# Side-chain replacements in an antibody Fv against a Sphingomonadales antidote protein

Target, an addiction module antidote protein from Sphingomonadales: MRIECLARRAELQELPDQAVRAVRALRRWVAARGTGRCTMDSLRAQLGCLRAAVHLQLLLEEVGAAWPEPFSVSPPCCPRLSHDETTLAGMLSLAAAADRPGFDRLLSDLLAEDVRERLYHSARVLSGVLPA

Starting Fv: VH: QVQLVQSGAEVKKPGSSVKVSCKASGGTFSELSIHWVRQAPGQGLEYLGYIYTNSGRANYNEKFKGRVTITADKSTSTAYMELSSLRSEDTAVYYCARAIMGKTDSYFDYWGQGTMVTVSS VL: DVVMTQSPLSLPVTLGQPASISCRSSQSPWYWNDGNYLYWFQQRPGQSPRRLIYKVSNRDSGVPDRFSGSGSGTDFTLKISRVEAEDVGVYYCMQWYDRLVTFGQGTKLEIK

In silico complex, binder last:
């Protein structure tokens, strides 16, 4: 009951296509790490593009290194987003819109300005190479 | 020396509000999240929510959303929890506990002494 | 949607005998980073909770080595190898997942 009493989690299919692809890729990337499989092969298979896979992996490594709390990920088949997955999706959408003030509002709780600048740049690059 | 000191016991009437304070000392307040937990007499621990002290952003247990407000004042190193529209079921000891952001080993390593809130006619 | 279920809820133990408290999560949490964010607390009568174990198996400073934590996935255990009179109280597990803190119901340890 306790976790269901918290804010309702968003549905994966409510996200823009780019964000859906990124979240699905994240879930597979985490699963690949947990089983010792190649994470780059997982991202390539999920995204269908090496350039997108490289930039997503770079973003994911930066997020993982900087995140001050355990980053919660939903299982690959789950139709709902974790709150952290929702934040990642928001990062991508705000970066794609070149909305740096919105990006800062989303992340200022947890991340210092220099970290936000690096993540914003990485997310901007990724948004330019992700298939529409 | 890390310490969380809470405000004193309160007796309240149904329908009123209570605001409990939690003063943190012995560390850097702006690095903390402050968490609120309550315990009704003879019952277990129930989580209310928390605040990032640096940004002032709070997250709430949905059960209490709309009735609970958590705030922080960096200038006094003090967090506050306010519960409105009090009912007799809200009679409990209210605790604060801390976490240092980025340090999962620190989660709830220090607790306040508790604040008894009694709601009665 | 995580529920933490402790068993037993009441645990009478003879002094000097072992005690074991189970904590089960309703679903296995997934995290980006390796780890398991499961914590154990002791609450003596009339006192605030005190942390005993952090991240499954790490004992806090000042906690006797007769206390140990273990587990993975959805199943976690707190063990006391030889119960002493000072161990009387209520024990809670706690998990951090998806920006939420969830406590078990508590296990009341008493001396027979």
């Amino acid at each position: 009951m306790r976790i269901e009493c918290l804010a309702r989690r968003a549905e994966l299919q409510e996200l823009p296509d780019q964000a859906v692809r990124a979240v699905r890729a994240l879930r597979r990337w985490v699963a690949a790490r947990g089983t010792g499989r190649c994470t780059m092969d997982s991202l390539r298979a999920q995204l269908g593009c090496l350039r997108a896979a490289v930039h997503l992996q770079l973003l994911l490594e930066e997020v993982g290194a900087a995140w001050p709390e355990p980053f919660s990920v939903s299982p690959p088949c789950c139709p709902r987003l974790s709150h952290d997955e929702t934040t990642l999706a928001g990062m991508l959408s705000l970066a794609a819109a070149a909305d740096r003030p919105g990006f800062d509002r989303l992340l200022s709780d947890l991340l210092a300005e220099d970290v936000r600048e690096r993540l914003y740049h990485s997310a901007r690059v990724l948004s330019g190479v992700l298939p529409a | 020396q890390v310490q969380l000191v809470q405000s004193g016991a309160e007796v309240k009437k149904p329908g009123s509000s209570v605001k409990v304070s939690c003063k943190a000392s012995g560390g850097t307040f702006s690095e903390l999240s402050i968490h609120w937990v309550r315990q009704a007499p003879g019952q277990g621990l129930e989580y209310l929510g928390y605040i990032y002290t640096n940004s002032g952003r709070a997250n709430y247990n949905e059960k209490f959303k709309g009735r609970v407000t958590i705030t922080a004042d960096k200038s006094t190193s003090t967090a506050y929890m306010e519960l409105s529209s009090l009912r007799s079921e809200d009679t409990a000891v209210y605790y604060c506990a801390r976490a240092i952001m980025g340090k999962t080993d620190s989660y709830f390593d220090y607790w306040g002494q508790g604040t008894m809130v009694t709601v009665s006619s | 949607d995580v529920v933490m279920t402790q068993s037993p809820l009441s645990l009478p133990v003879t002094l000097g005998q072992p005690a074991s408290i189970s904590c089960r999560s309703s679903q296995s949490p997934w995290y980006w980073n390796d780890g398991n964010y499961l914590y154990w607390f002791q609450q003596r009568p009339g006192q605030s909770p005190r942390r005993l174990i952090y991240k499954v198996s790490n004992r806090d400073s000042g906690v006797p080595d007769r206390f140990s934590g273990s587990g993975s996935g959805t199943d976690f255990t707190l063990k006391i190898s030889r119960v002493e009179a000072e161990d009387v109280g209520v024990y809670y597990c706690m998990q951090w997942y998806d920006r939420l803190v969830t406590f078990g119901q508590g296990t009341k340890l008493e001396i027979k």

The site centred on a target loop running from Trp67 to Pro75. Around it lay a hydrophobic pocket lined by Leu26, Trp29, Leu60 and Phe71, a polar patch including Arg9, His83 and Asp84, and a helix bearing Asp109 and Leu110. Binder residues are labelled heavy-chain or light-chain and numbered sequentially along each chain; unlabelled residues belong to the target.

All structures and binding effects were model predictions, and experiments might show otherwise. Each variant was built on and compared with the baseline, the best design up to that point.

## The light-chain loops along the central target loop

Light-chain L100Y + T102V was predicted to be damaging. Light-chain Leu100 had rested against Leu6, whereas the tyrosine only grazed His83, and neither residue at light-chain position 102 held a steady contact. The Fv shifted, and CDR-H3 lost its packing against Pro70. Added bulk or altered loop support may have been responsible.

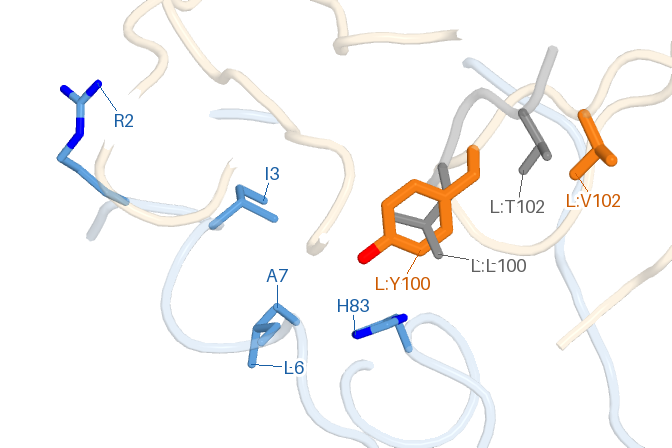
Light-chain L100Y + T102V near target Leu6 and His83, with old side chains gray, new ones orange and target residues blue. Here and below, any dashes link polar atoms that lie close in one sampled model; the text goes by what most predictions agree on, which may be fewer bonds.

Light-chain Y97I + R99N made binding less likely, by the model. The tyrosine had lain against Ser72 and hydrogen-bonded to the Val73 backbone, which an isoleucine side chain cannot do. The arginine had reached His83, Asp84 and Thr87, while the shorter asparagine bonded to Glu69 in a shifted pose. Either loss could have mattered.

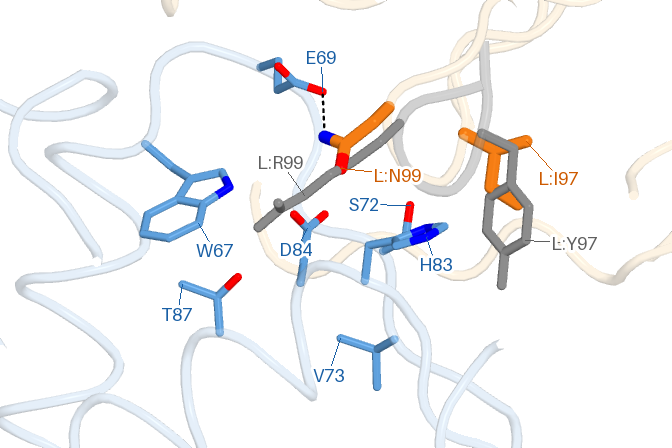
Light-chain Y97I + R99N with target Glu69, Ser72, Val73, His83, Asp84 and Thr87.

The prediction for light-chain W30F + W96R was also damaging. Light-chain Trp30 had covered Ala31, Val73, Pro75 and Pro76, but phenylalanine found no lasting partner. At light-chain position 96, arginine exchanged packing against Glu69 and Pro70 for a salt bridge to Glu69, and the pose moved. A charge pair may have been a poor substitute for a broad ring against proline.

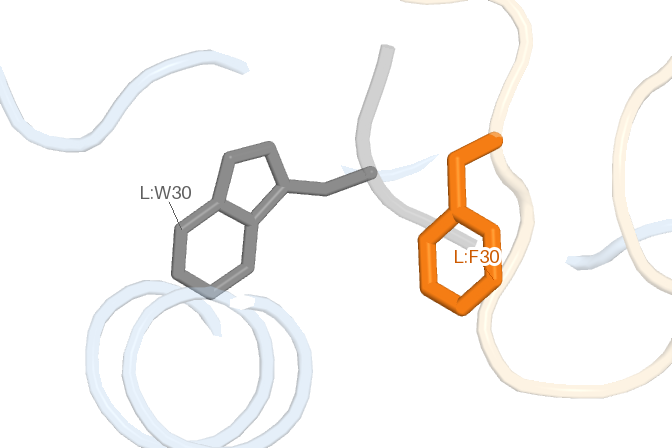
Light-chain W30F, with the old binder laid onto the new pose and no target residue close enough to be drawn.

With light-chain Y31F + D98T, the modelled Fv was less likely to bind. Phenylalanine preserved the contact with Pro70 and added Phe71. Threonine kept a backbone hydrogen bond to Ser72 but gave up the aspartate's salt bridge to Arg9 and its contacts with Ser82 and His83. The pose shifted, and this thinner polar network seemed the likelier cause of the decline.

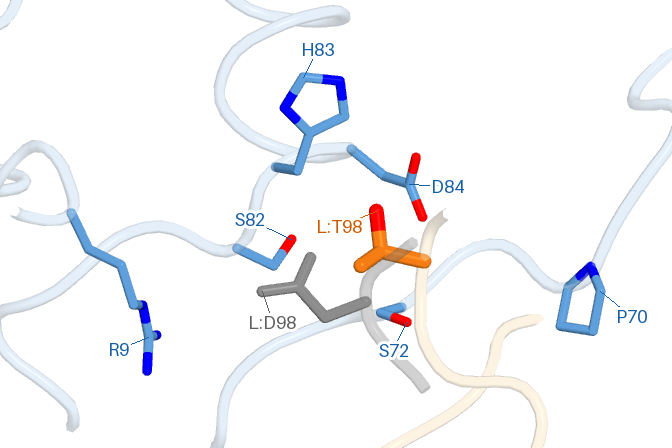
Light-chain D98T beside target Arg9, Ser72, Ser82 and His83.

Light-chain W30L + D98L was likewise predicted to be damaging. Light-chain Leu30 retained only Val73 as a partner. Light-chain Leu98 still lay against Ser72 and Ser82, but its nonpolar side chain could not bond to Arg9 or His83. The Fv again moved, and the two effects could not be separated.

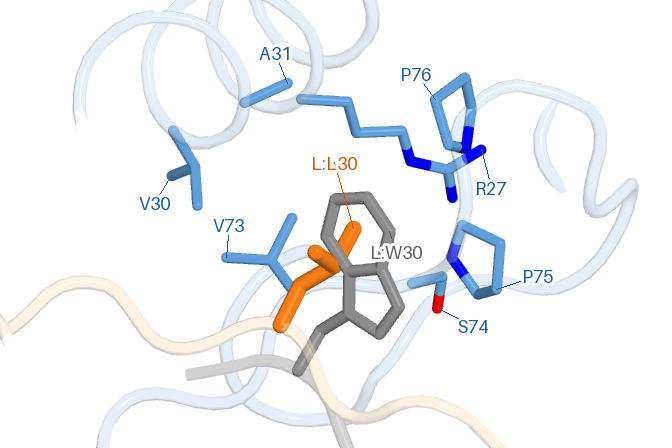
Light-chain W30L with target Ala31, Val73, Pro75 and Pro76.

## The acidic patch and the flanks of the loop

Heavy-chain Y52H + R57H was predicted to be tolerated, leaving the baseline unchanged. Heavy-chain His52 kept the hydrogen bond to Glu69 without the tyrosine's packing on Glu69 and Leu110. Heavy-chain His57 stayed against Asp109 without the salt bridge. New hydrogen bonds from nearby residues to the Asp109 and Leu6 backbones may have compensated.

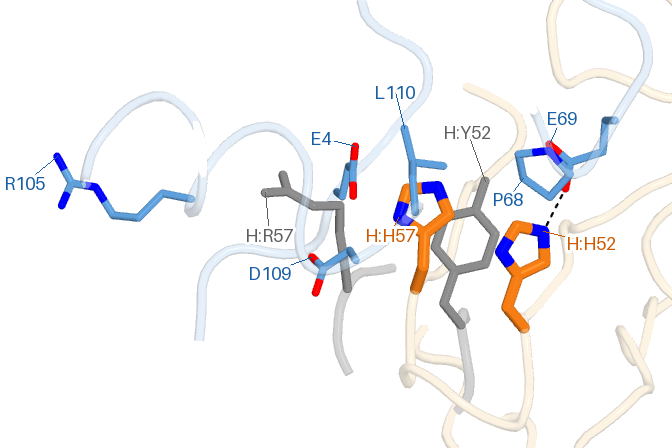
Heavy-chain Y52H + R57H near target Glu69, Asp109 and Leu110.

Light-chain Y31L + L100Q left the modelled likelihood of binding about the same. Leucine only brushed Pro70, where the tyrosine had packed, and glutamine let go of Leu6. Neither original contact therefore appeared essential.

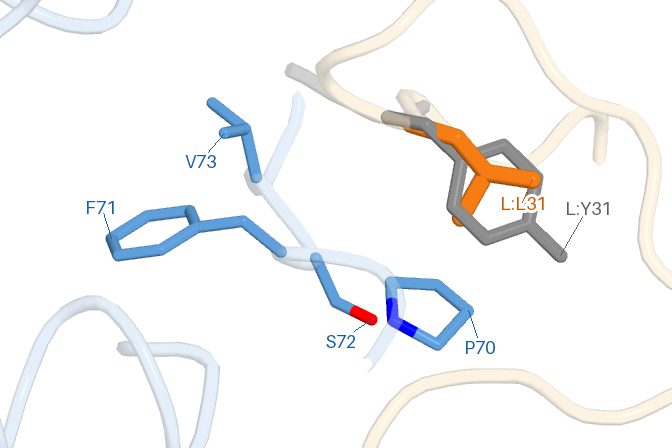
Light-chain Y31L alongside target Pro70, Phe71 and Ser72.

The model also tolerated light-chain W30Y + L100T. Tyrosine made only a glancing contact with Val30, losing the tryptophan's broad packing and backbone bond to Val73, while threonine had no steady partner. The contacts did not readily explain why this cost so little, but the result cast suspicion on the replacements that had accompanied light-chain W30F and W30L.

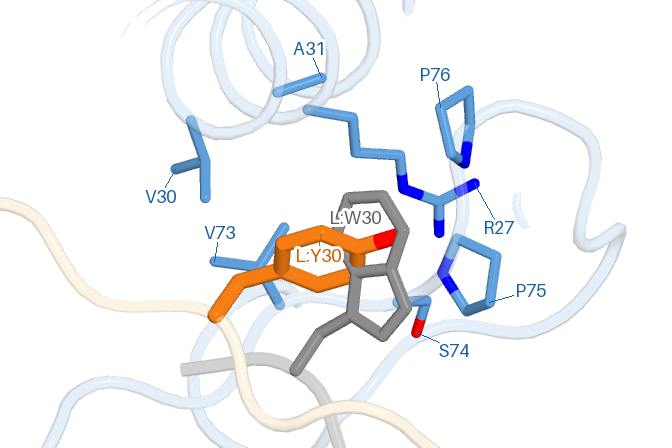
Light-chain W30Y near target Val30, Ala31, Val73 and Pro75.

Heavy-chain G102Y + Y107N was neutral in the prediction and was not retained. The new tyrosine preserved the glycine's backbone bond to Pro68, spread across Ala66, Trp67 and Pro68, and bonded to the Leu110 backbone. The asparagine lost the old ring's contact with Pro70, so gain and loss may have cancelled.

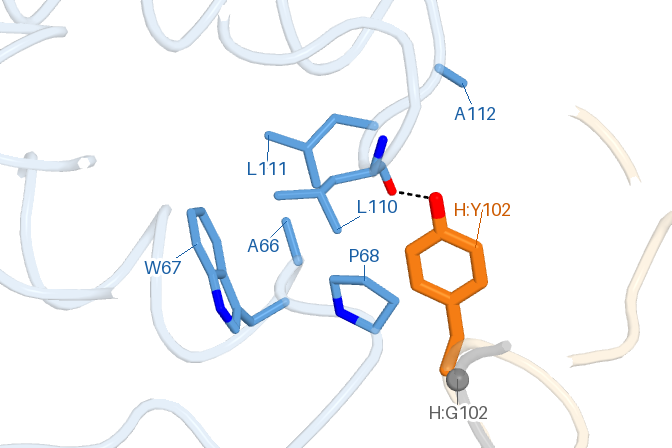
Heavy-chain G102Y with target Ala66, Trp67, Pro68 and Leu110.

Heavy-chain R57K + light-chain W96T was less likely to bind, by the model. Lysine remained against Asp109 but formed no salt bridge, and threonine scarcely reached Pro70, where tryptophan had covered both it and Glu69. Because loss of the same salt bridge had been tolerated with histidine, the missing ring was the more plausible cause.

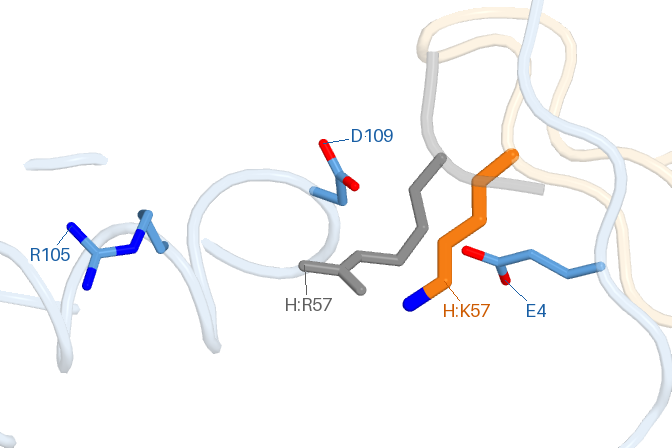
Heavy-chain R57K near target Glu4, Arg105 and Asp109.

## The hydrophobic pocket and its neighbours

Heavy-chain T104W + light-chain W32V was predicted to be strongly advantageous and became the baseline. Threonine had touched only Pro70; the tryptophan covered Glu69 as well and hydrogen-bonded to the Pro68 backbone. In the pocket, valine kept Trp29, Leu60, Phe71 and the backbone bonds to Arg33 and Phe71, while giving up Leu26, Val63 and Gly64. Better coverage of the loop, a more comfortable fit in the pocket, or both could have produced the gain.

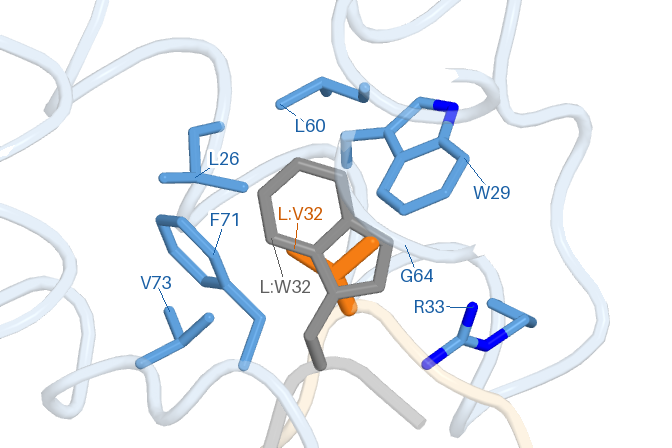
Light-chain W32V among target Leu26, Trp29, Arg33, Leu60 and Phe71.

Light-chain V32L + D98Y made binding far less likely in the model. Leucine extended the pocket contacts to Val63 and Gly64. Tyrosine, however, merely lay against Ser72 and Ser82, with none of the aspartate's bonds to Arg9, Ser72 or His83. A bulky ring probably suited this polar patch poorly.

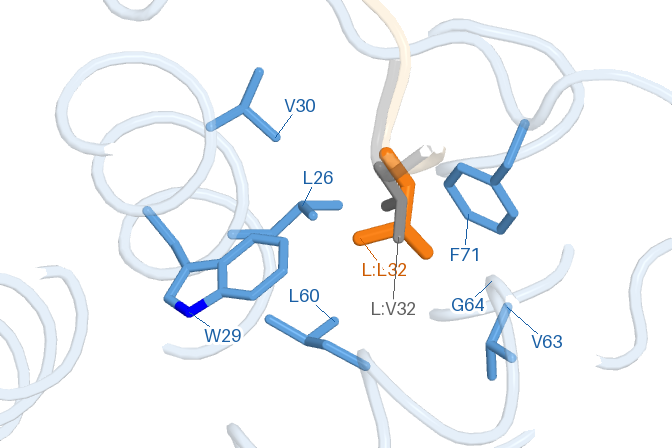
Light-chain V32L with target Trp29, Leu60, Val63, Gly64 and Phe71.

Heavy-chain Y52R + light-chain V32L was advantageous in the prediction, and both replacements were carried forward. Where tyrosine had hydrogen-bonded to Glu69, arginine formed salt bridges to both Glu69 and Asp109 and still touched Leu110, matching the acidic surface. Leucine reached Leu26, Val63 and Gly64 beyond the valine's contacts. Neither replacement was tested alone, but the shared leucine further implicated light-chain D98Y in the preceding result.

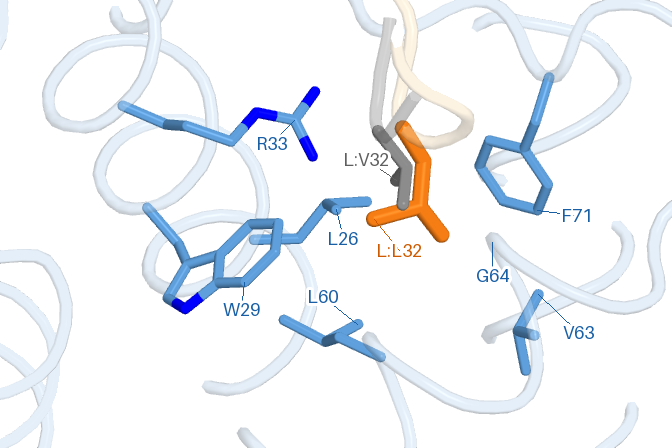
Light-chain V32L among target Leu26, Trp29, Leu60, Val63 and Phe71.

## Polar contacts around the loop and pocket

Against this baseline, heavy-chain Y50Q + light-chain N33L was predicted to be damaging. Glutamine kept the tyrosine's hydrogen bond to Glu69 but not its packing, and several CDR-H2 contacts with Asp109 disappeared. Light-chain Asn33 had bonded to the backbones of Glu69 and Phe71, whereas leucine only rested on Gly64. Removing the amide plausibly loosened the hold on the loop.

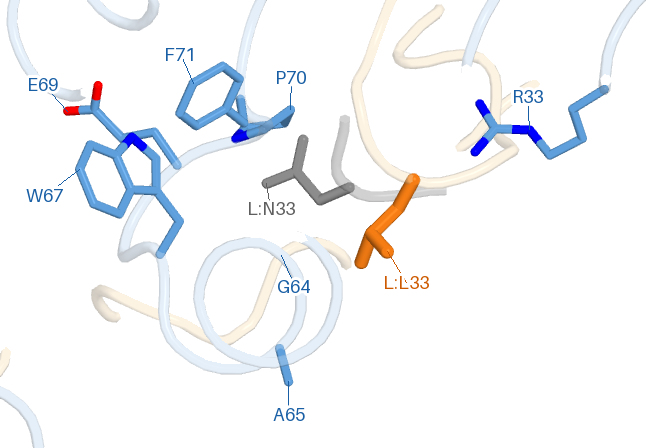
Light-chain N33L near target Gly64, Glu69, Pro70 and Phe71.

Light-chain Y31M + Y97R also lowered the modelled likelihood of binding. Methionine kept Pro70 and the backbone bond to Arg33, trading Phe71 for Ser72. Arginine hardly met Ser72 and lost the hydrogen bond to Val73, as isoleucine had earlier. The parallel suggested a preference for light-chain Tyr97.

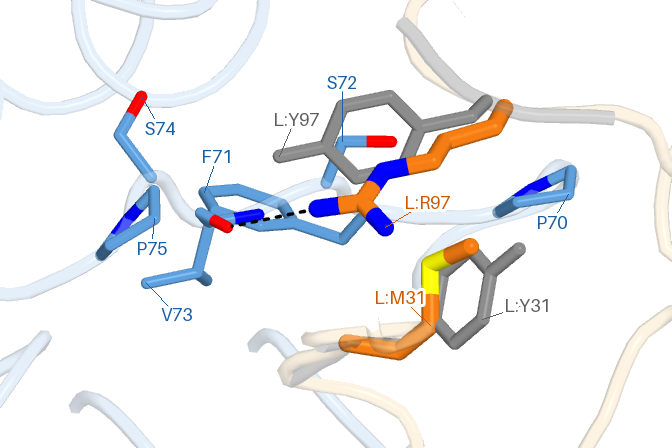
Light-chain Y31M + Y97R along target Pro70, Phe71, Ser72 and Val73.

Heavy-chain W104F + light-chain D98Q was predicted to be tolerated but did not displace the baseline. Phenylalanine covered Pro68, Glu69 and Pro70 just as tryptophan had. Glutamine lost His83, yet kept the backbone bond to Ser72 and replaced the Arg9 salt bridge with a hydrogen bond. A polar group able to reach Arg9 may thus have mattered more than negative charge.

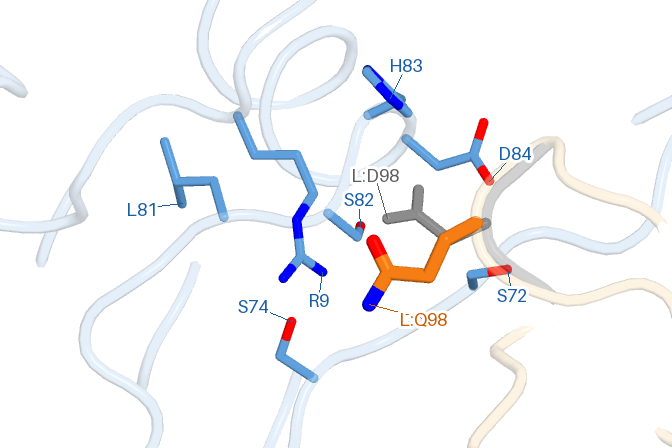
Light-chain D98Q beside target Arg9, Ser72, Ser82 and His83.

The variant light-chain L32W + N33E was less likely to bind, by the model. Tryptophan touched the same pocket residues as leucine, so its extra bulk brought no new partner. Glutamate made no steady contact, probably because a carboxylate cannot donate the amide's hydrogen bonds and would be repelled by nearby Glu69.

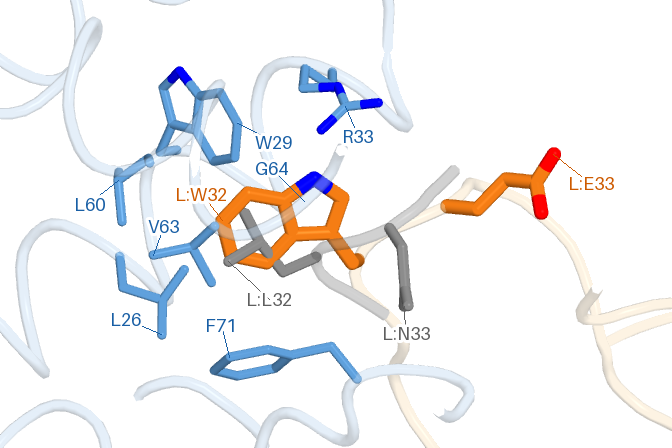
Light-chain L32W + N33E with target Trp29, Arg33, Leu60, Gly64 and Phe71.

## The interface as a whole

The best design carried heavy-chain Y52R + T104W and light-chain W32L, the last reached by way of valine. By the model, it was far more likely to bind than the starting Fv, and its interface was predicted with confidence.

Its sequence was: VH: QVQLVQSGAEVKKPGSSVKVSCKASGGTFSELSIHWVRQAPGQGLEYLGYIRTNSGRANYNEKFKGRVTITADKSTSTAYMELSSLRSEDTAVYYCARAIMGKWDSYFDYWGQGTMVTVSS VL: DVVMTQSPLSLPVTLGQPASISCRSSQSPWYLNDGNYLYWFQQRPGQSPRRLIYKVSNRDSGVPDRFSGSGSGTDFTLKISRVEAEDVGVYYCMQWYDRLVTFGQGTKLEIK

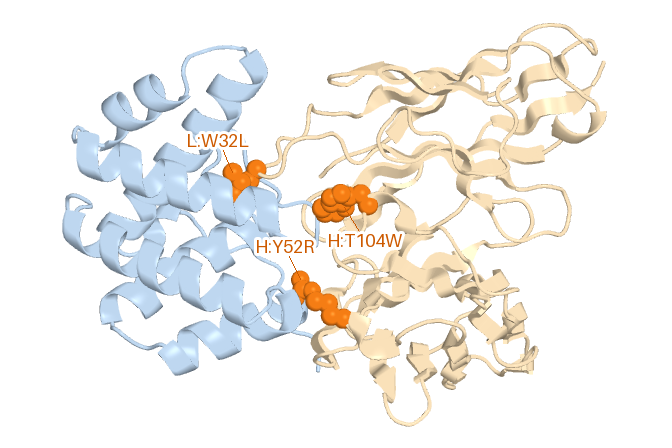
The whole final complex, with the target pale blue, the binder pale orange and side chains that differ from the start as orange spheres.

Because replacements came in pairs, preferences at single positions remained inferences. The predictions favored an aliphatic residue at light-chain position 32 in the hydrophobic pocket, with leucine filling it more fully than valine. They also favored an aromatic ring at heavy-chain position 104 over Pro68 to Pro70, and arginine at heavy-chain position 52 between Glu69 and Asp109. Light-chain Asn33, Trp96 and Tyr97 appeared worth preserving for their hydrogen bonds and packing along the central loop, together with aspartate or glutamine at light-chain position 98 facing Arg9.

Light-chain positions 30, 31 and 100 and heavy-chain position 57 accepted some variation. The changes to avoid, on these predictions, were threonine, leucine or tyrosine at light-chain position 98, loss of the ring at light-chain position 96, and side chains at light-chain positions 33 and 97 that no longer hydrogen-bonded to the backbone of the target loop.